# Reading an antibody's interface with a CHY-type domain

The surface this antibody Fv covers, on a CHY-type domain-containing protein from Staphylococcaceae, consists of loops near the N-terminus, a helical stretch and a patch around a short strand. It mixes acidic side chains, histidines and hydrophobic residues. All complexes here are modelled, and all binding outcomes are predicted rather than measured.

Target: MTEHLIEGIAVDEQGRCAHYNAPVDIVCYKFPDSNTYYPCHLCYEEINHKSPAEKYPIHSEVPAVLCGVCQTEIPINQYVNVTQCPNCTHPFNPGCKNHFHYYFEI

Starting design: VH: EVKLVESGGGLVQPGGSRKLSCAASGFPLSKYSMAWVRQAPGKGPEWVAFITMDGGNKYYADTVTGRFTISRENAKNTLYLEMSSLRSEDTAMYYCARPVYRSSSKEIDHYWGQGTSVTVSS VL: DVVMTQTPLSLPVSLGDQASISCRSSQSLLSRNGNTYFHWYLQKPGQSPKLLIYKVSNRASGVPDRFSGSGSGTDFTLKISRVEAEDLGVYFCSQTRGVKSTFGGGTKLEIK

Predicted starting complex, target first:
């Protein structure tokens, strides 16, 4: 049983949402302002009606990335260098790297 | 005050087409995902279509897939439903809706418009 | 698809009675994050449905405390402690676990 809070629009059991619902869209992100995970930046914006005020640095060791398949928290600096979950090996969306600026301070 | 006003309904022959409009006021449409829901006489509501706030994803009930198109024009604060190949079973009141969002500290209310009636009859 | 089954279809009451309406979903509505995406709506004659109870037991703004919701997983109940004339209409349950929301067929609350 997971204790991680995920908030978003039409979120499924593996962290997909209405905005990104492909089989590989299973990664969720958190920000310094809370322990809530969001499946995507659009979910954050729709729920909070604003963009995040702060983002973790992209090279941070903070475990602020969640694999929705196995519920493992992943350090940011590890996440940005892999193509699959380091715990359960589920592939990540290869397009995620084009969106890192929404989630991390570059 | 949140307000949703549907228009464009009416009587149409089977096989015909209609485009419904939903004018939103009291909130910026661009910040919300939106839906169309219909209700046939004497029946419960039926979800028809859903569109994300940026318009990037659209979802349809199986009963309307390939015949209906949801769209939005955020600059005009307006949501649309284009209906084609209409059948008698599409006869219903059509509502524009802002769905209930999951949020611990934000708006929870689900808003429905007053509806616009579509009757498909020969 | 998640099927929502309401009972009864019609509920005749006298004013001041307690009323109880049930809804069952074909699948659990509990998400991994602990929320249950189950809601109640009231549709008064000539009006669109209005949200009454969200996430099982939370009253929407302006809803009197004589309305209460309960349940878990697949079985849900709406109770009205003292029915008033303004409570008459058709009650619908719904689920919004995913994009494809579904609704019950309705329960008509009416005077005997």
């Amino acid at each position: 049983m997971t204790e991680h809070l995920i908030e978003g629009i039409a979120v499924d059991e593996q962290g997909r949402c209405a905005h990104y619902n492909a089989p590989v869209d299973i990664v969720c992100y958190k920000f310094p302002d809370s322990n809530t995970y969001y499946p995507c930046h659009l979910c954050y914006e729709e729920i909070n009606h604003k963009s995040p005020a702060e983002k973790y640095p992209i090279h941070s060791e903070v475990p602020a990335v969640l694999c929705g398949v196995c519920q493992t928290e992943i350090p940011i600096n590890q996440y940005v260098n892999v193509t699959q979950c380091p715990n359960c090996t589920h592939p990540f969306n290869p397009g995620c790297k084009n969106h890192f600026h929404y989630y991390f301070e570059i | 005050e949140v307000k949703l006003v549907e228009s464009g309904g009416g009587l149409v022959q089977p096989g015909g087409s209609r485009k419904l409009s939903c004018a939103a006021s009291g909130f910026p449409l661009s910040k919300y995902s939106m839906a169309w829901v219909r209700q046939a006489p004497g029946k419960g509501p039926e979800w028809v279509a859903f569109i994300t706030m940026d318009g990037g994803n659209k979802y349809y009930a199986d009963t309307v897939t390939g015949r209906f198109t949801i769209s939005r024009e955020n600059a005009k604060n307006t949501l649309y439903l284009e209906m084609s190949s209409l059948r008698s079973e599409d006869t219903a009141m059509y509502y524009c809706a802002r769905p209930v969002y999951r949020s611990s500290s934000k708006e929870i209310d689900h808003y429905w418009g007053q509806g616009t009636s579509v009757t498909v009859s020969s | 698809d998640v099927v929502m089954t309401q009972t009864p279809l019609s509920l005749p009451v006298s004013l001041g009675d307690q009323a109880s309406i049930s809804c069952r979903s074909s699948q659990s509505l509990l998400s991994r994050n602990g929320n249950t995406y189950f809601h109640w709506y009231l549709q008064k004659p000539g009006q669109s449905p209005k949200l009454l109870i969200y996430k099982v037991s939370n009253r929407a703004s302006g809803v009197p405390d004589r309305f209460s919701g309960s349940g878990s997983g697949t079985d849900f109940t709406l109770k009205i402690s003292r029915v008033e004339a303004e409570d008459l209409g058709v009650y619908f349950c719904s689920q919004t676990r995913g994009v494809k929301s579904t609704f019950g067929g309705g329960t008509k609350l009416e005077i005997k």

Numbering runs sequentially along each chain. Antibody residues are marked heavy or light; the others belong to the target. Each variant is compared with the baseline, the best design so far.

## 1. CDR-H1 and CDR-H2

Heavy K31 grazes target E46 and H49, while heavy M53 rests against L42 and E46. Does binding rise after heavy K31H and M53F?

Prediction: Yes, it rises, and both swaps enter the baseline.

Heavy H31 packs and hydrogen-bonds with H49, and heavy F53 extends its contact to H19 and E45. The rings probably cover this surface better than flexible chains, though their contributions cannot be separated.

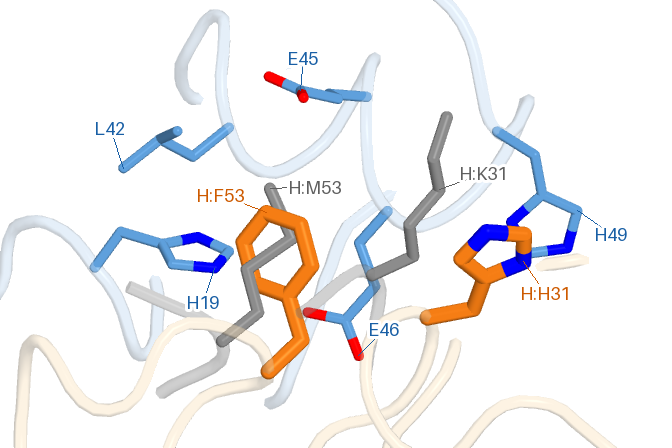
Heavy M53F and K31H beside target H19, L42, E45, E46 and H49, with old side chains gray, new ones orange and target residues blue. Dashes in these pictures mark polar contacts in a single prediction; the discussion ignores those that don't recur across predictions.

## 2. CDR-H3

Heavy S103 hydrogen-bonds to target E7. Is the heavy S103I variant a tighter or looser binder?

Prediction: Tighter, so it becomes the baseline.

Isoleucine lies against E7 and makes a backbone hydrogen bond with G8, while heavy S105 takes over bonding to E7. The branched side chain may help seat the loop.

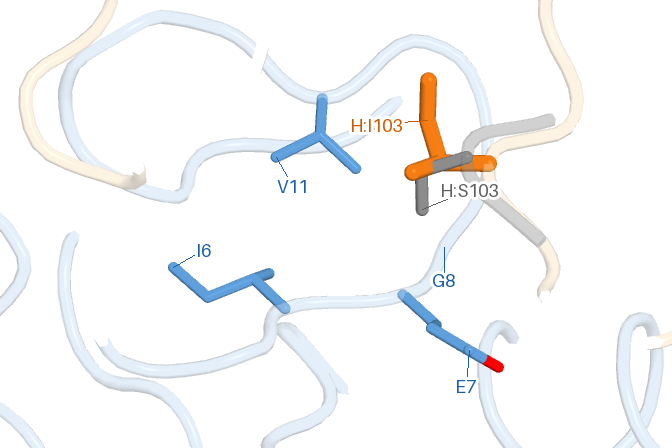
Heavy S103I with target I6, E7, G8 and V11.

## 3. CDR-L3

Light G98 shares a backbone hydrogen bond with target V11. Would light G98K help or hurt?

Prediction: It would hurt, and the baseline stands.

Lysine finds no lasting contact, and the V11 bond disappears. Glycine's flexibility may be what permits that close approach.

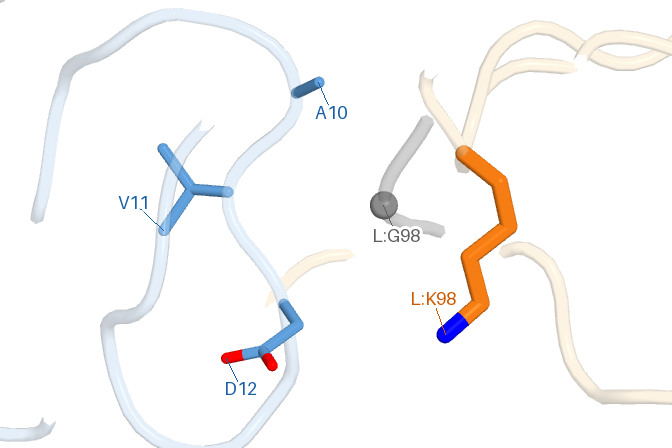
Light G98K with target A10, V11 and D12.

## 4. CDR-H3 and CDR-L3

Heavy Y101 packs against target A10 and bonds to its backbone; light G98 bonds to V11. What follows for binding from heavy Y101L with light G98K?

Prediction: Reduced binding; neither swap is kept.

The leucine only brushes G8, I9 and A10, the lysine has no steady partner, and heavy S105 releases E7. Losing neighbouring backbone bonds plausibly loosens the hold on this target loop.

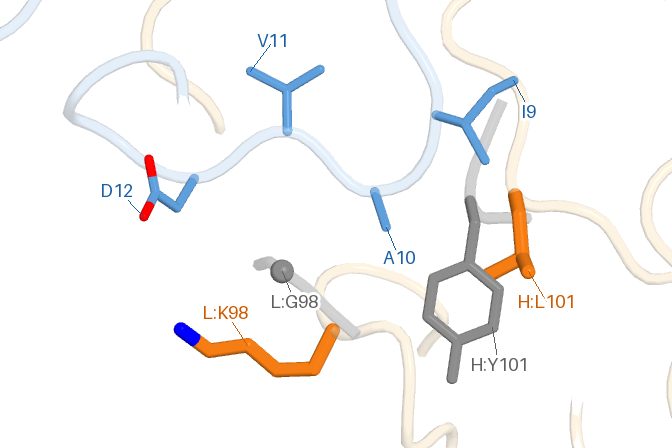
Heavy Y101L and light G98K with target I9, A10, V11 and D12.

## 5. CDR-H1 and CDR-H2

Heavy H31 touches target H49, and heavy F53 spans H19, L42, E45 and E46. Do heavy H31K and F53M make the binder less effective?

Prediction: Yes, less effective, so the rings stay.

Lysine hardly reaches the target, and methionine retains only E46. This reversal again suggests that the ring pair fits better.

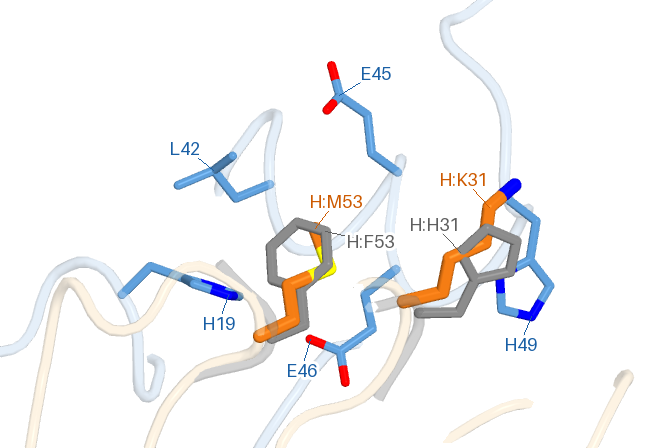
Heavy F53M and H31K with target H19, L42, E45, E46 and H49.

## 6. CDR-H2, CDR-H3 and CDR-L1

Heavy F53 covers the target helix, heavy Y101 holds A10, and light G34 skims E3. Does binding rise with heavy F53E, heavy Y101N and light G34L?

Prediction: No, it falls sharply; the baseline remains.

Modelling yields no reliable arrangement of the complex. Glutamate beside E45 and E46 could be repelled, but any of these swaps may contribute.

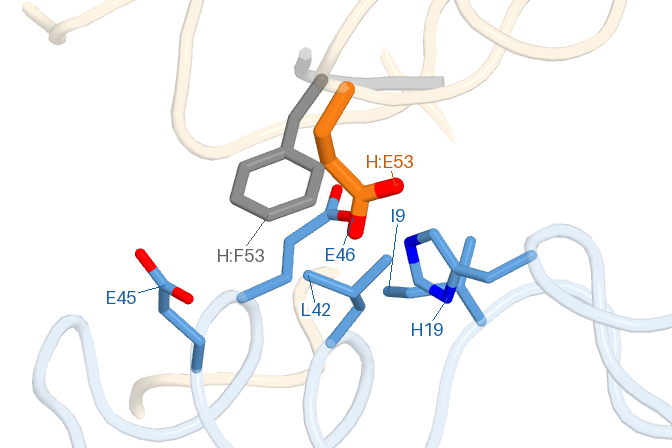
Heavy F53E, overlaid on the baseline's pose, with target H19, L42, E45 and E46.

## 7. CDR-H3 and CDR-L1

Heavy S104 touches target I47, and light N33 touches I6. Is binding tighter or looser with heavy S104H and light N33L?

Prediction: Looser; both swaps are dropped.

The leucine adds E13, Q14 and Q71 to its contacts, but the histidine merely grazes E7, and heavy I103 loses E7 and G8. Disturbing CDR-H3 may outweigh the added packing.

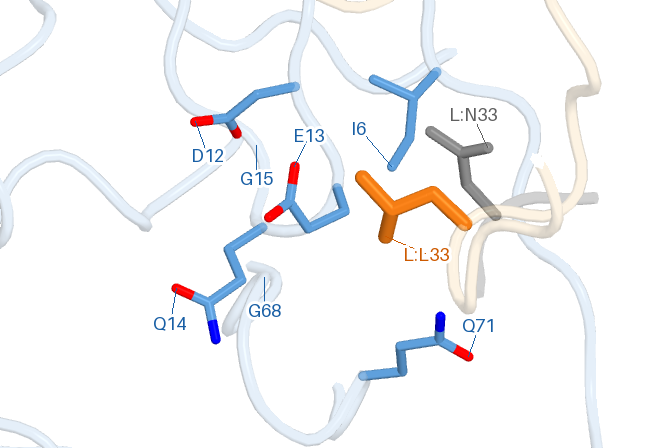
Light N33L with target I6, E13, Q14 and Q71.

## 8. CDR-H2 and CDR-L1

Heavy F53 lies across target H19 and the helix, while light G34 scarcely meets E3. Would heavy F53N with light G34R help or hurt?

Prediction: They would hurt badly, leaving the baseline unchanged.

Asparagine bonds to H19 and keeps E46 but gives up L42 and E45; arginine settles against E3. Heavy I103 also loses its G8 bond. The new contacts seem poor compensation for the ring's coverage.

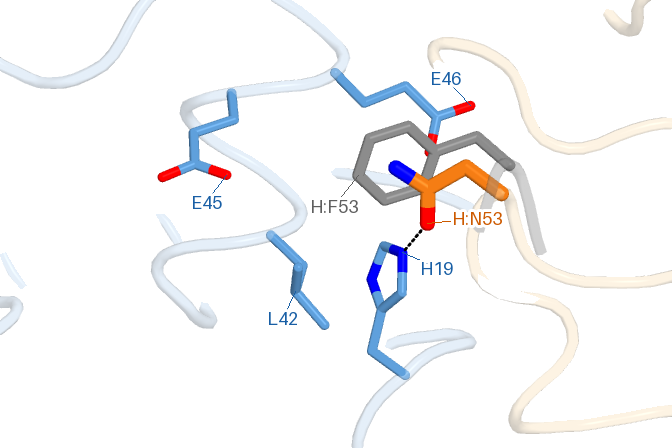
Heavy F53N with target H19, L42, E45 and E46.

## 9. CDR-H2, CDR-H3 and CDR-L1

Heavy F50 rests on target A18, heavy S104 meets I47, and light G34 skims E3. How do heavy F50I, heavy S104K and light G34K affect binding?

Prediction: Binding is greatly reduced, and nothing carries forward.

No dependable pose emerges, so contacts cannot explain the loss. Long lysines may crowd sites that previously held small residues.

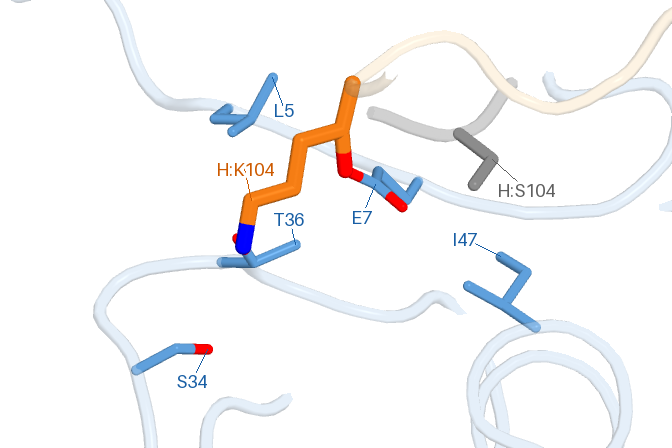
Heavy S104K with target L5, E7, S34, T36 and I47.

## 10. CDR-H1, CDR-H3 and CDR-L1

Heavy S33 hydrogen-bonds to target E46, and heavy S104 touches I47. Light R32 bonds to V69's backbone and leans on Q71. Do heavy S33D, heavy S104T and light R32K make the binder less effective?

Prediction: Yes, far less effective; the baseline holds.

The antibody's placement becomes uncertain. Replacing a hydrogen-bond donor with a negative charge beside E46 is a plausible cause, though it is not isolated.

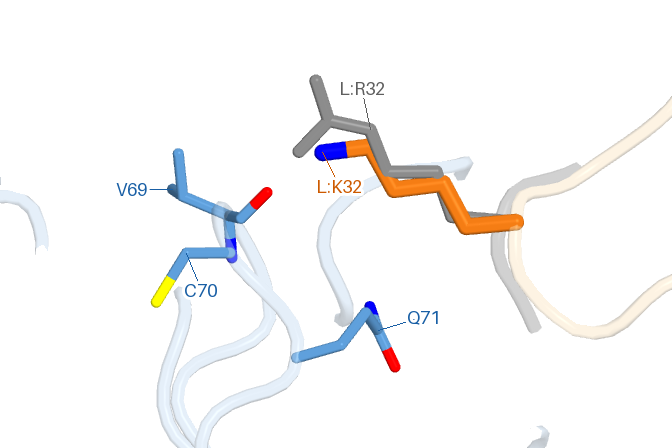
Light R32K, overlaid on the baseline's pose, with target V69, C70 and Q71.

## 11. CDR-L3

Light G98 bonds to the backbone of target V11. Does binding rise after light G98D?

Prediction: No, it falls, and glycine stays.

Aspartate only brushes A10. Since either charge costs the V11 bond, backbone geometry seems a likelier explanation than electrostatics.

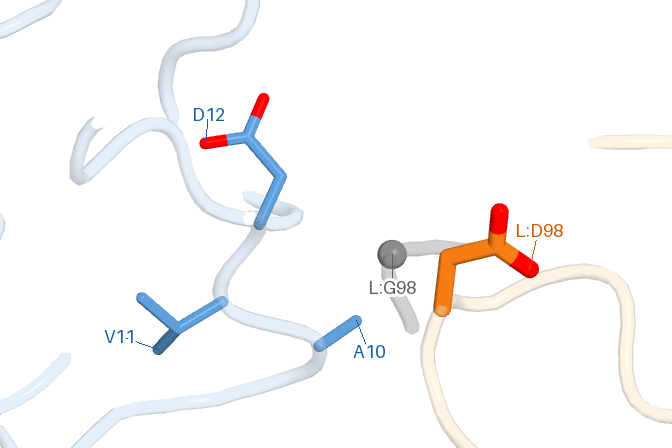
Light G98D with target A10, V11 and D12.

## 12. CDR-H2 and CDR-H3

Heavy F53 covers the target helix, and heavy Y101 holds A10. Heavy R102 packs against I9 and I47, bonding to H49 and the backbones of E46 and I47. Do heavy F53L, Y101F and R102N give a tighter or looser binder?

Prediction: Looser, so all are set aside.

Leucine keeps only H19 and L42, phenylalanine loses the A10 bond, and asparagine retains just I9. It is probably too short to bridge loop and helix as arginine does.

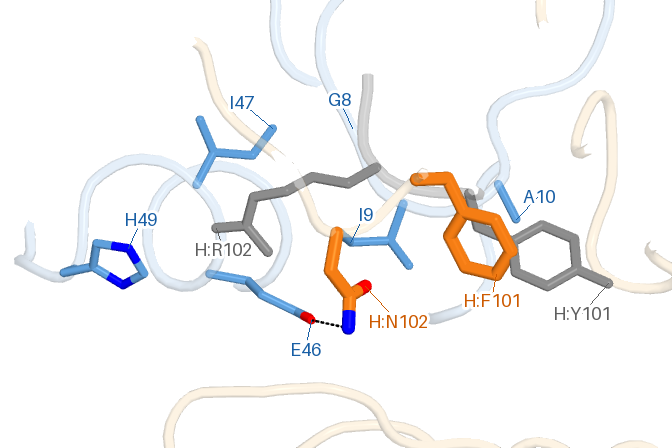
Heavy R102N and Y101F with target I9, A10, E46, I47 and H49.

## 13. CDR-H3 and CDR-L3

Heavy V100 has no steady target contact; heavy Y101 bonds to A10 and light G98 to V11. Would heavy V100L, heavy Y101L and light G98K help or hurt?

Prediction: They would help, and together they enter the baseline.

Heavy L101 now keeps the packing and backbone bond at A10, and light S31 gains a bond to E13. Neither heavy L100 nor light K98 holds the target. Only heavy V100L distinguishes this from variant 4, so it appears to act indirectly in this combination, perhaps by shaping CDR-H3.

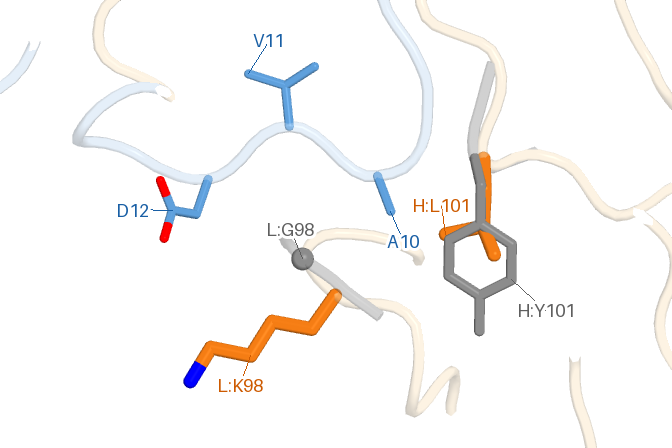
Heavy Y101L and light G98K with target A10, V11 and D12.

## 14. CDR-H2, CDR-L1 and CDR-L3

Heavy Y59 packs on target A18 and bonds to its backbone and to N21. Light S31 bonds to E13, and light V99 grazes A10. What do heavy Y59I, light S31N and light V99Q do to binding?

Prediction: They reduce it greatly, and none is retained.

Glutamine packs against A10, but isoleucine loses touch with the target and asparagine gives up the E13 bond. The missing hydroxyls and aromatic ring probably matter.

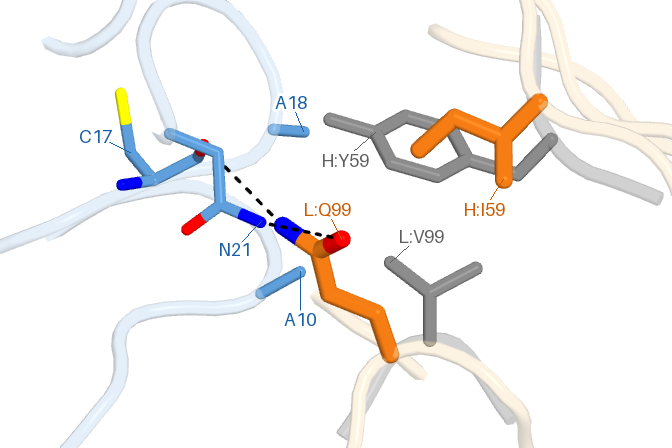
Heavy Y59I and light V99Q with target A10, C17, A18 and N21.

## 15. CDR-H2 and CDR-H3

Heavy F53 covers the target helix, heavy Y59 holds A18 and N21, and heavy E107 bonds to H49. Do heavy F53E, Y59K and E107D make the binder less effective?

Prediction: Yes, much less effective; the baseline stays.

The model settles on no trustworthy complex. As in variant 6, glutamate near the acidic helix is a suspect, though never tested alone.

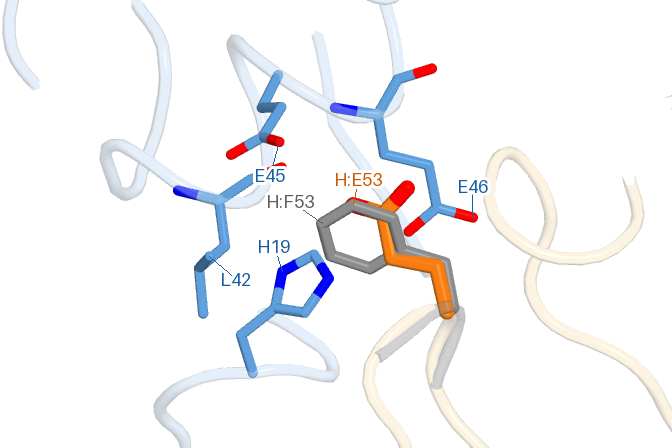
Heavy F53E, overlaid on the baseline's pose, with target H19, L42, E45 and E46.

## 16. CDR-H2 and CDR-H3

Heavy D54 skims target L42. Heavy L101 and I103 bond to the backbones of A10 and G8 and pack against A10 and V11, respectively. Does binding rise after heavy D54I, L101Y and I103S?

Prediction: No, it falls steeply, and the swaps are discarded.

No convincing pose remains to explain why. Reverting heavy I103 undoes an earlier gain, but the other swaps may share responsibility.

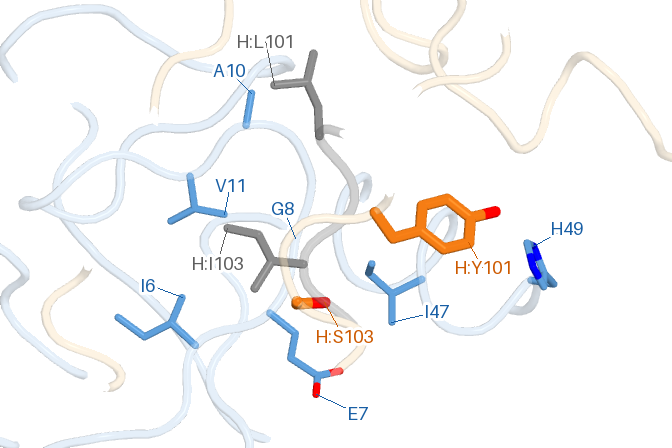
Heavy I103S and L101Y, overlaid on the baseline's pose, with target E7, G8, A10 and V11.

## What this target wants

Variant 13 is the best overall, predicted to bind far better than the start, with a confidently modelled interface. It carries heavy K31H, M53F, V100L, Y101L and S103I, plus light G98K.

Final design: VH: EVKLVESGGGLVQPGGSRKLSCAASGFPLSHYSMAWVRQAPGKGPEWVAFITFDGGNKYYADTVTGRFTISRENAKNTLYLEMSSLRSEDTAMYYCARPLLRISSKEIDHYWGQGTSVTVSS VL: DVVMTQTPLSLPVSLGDQASISCRSSQSLLSRNGNTYFHWYLQKPGQSPKLLIYKVSNRASGVPDRFSGSGSGTDFTLKISRVEAEDLGVYFCSQTRKVKSTFGGGTKLEIK

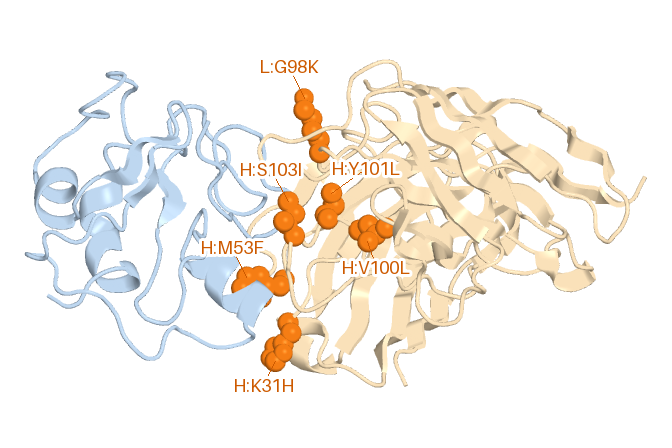
The final complex, with the target pale blue, the binder pale orange and side chains changed from the start as orange spheres.

Along the target helix, the predictions favor rings at heavy H31 and F53, a small hydrogen-bond donor at heavy S33 facing E46, and the long heavy R102 bridging I9 and the helix. Around A18 and N21, they favor keeping aromatic heavy F50 and Y59.

Against the N-terminal loop, they favor hydrophobic heavy I103, with heavy L101 accompanied by L100, so that CDR-H3 bonds to the backbones of G8 and A10. Polar heavy S105 serves E7, while light S31, R32 and R97 engage E13.

They disfavor replacing light G98 alone with a charged residue. On the weaker evidence of combined swaps, they also argue against acids facing E45 and E46, shortening heavy R102, and adding bulk at heavy S104 or light G34.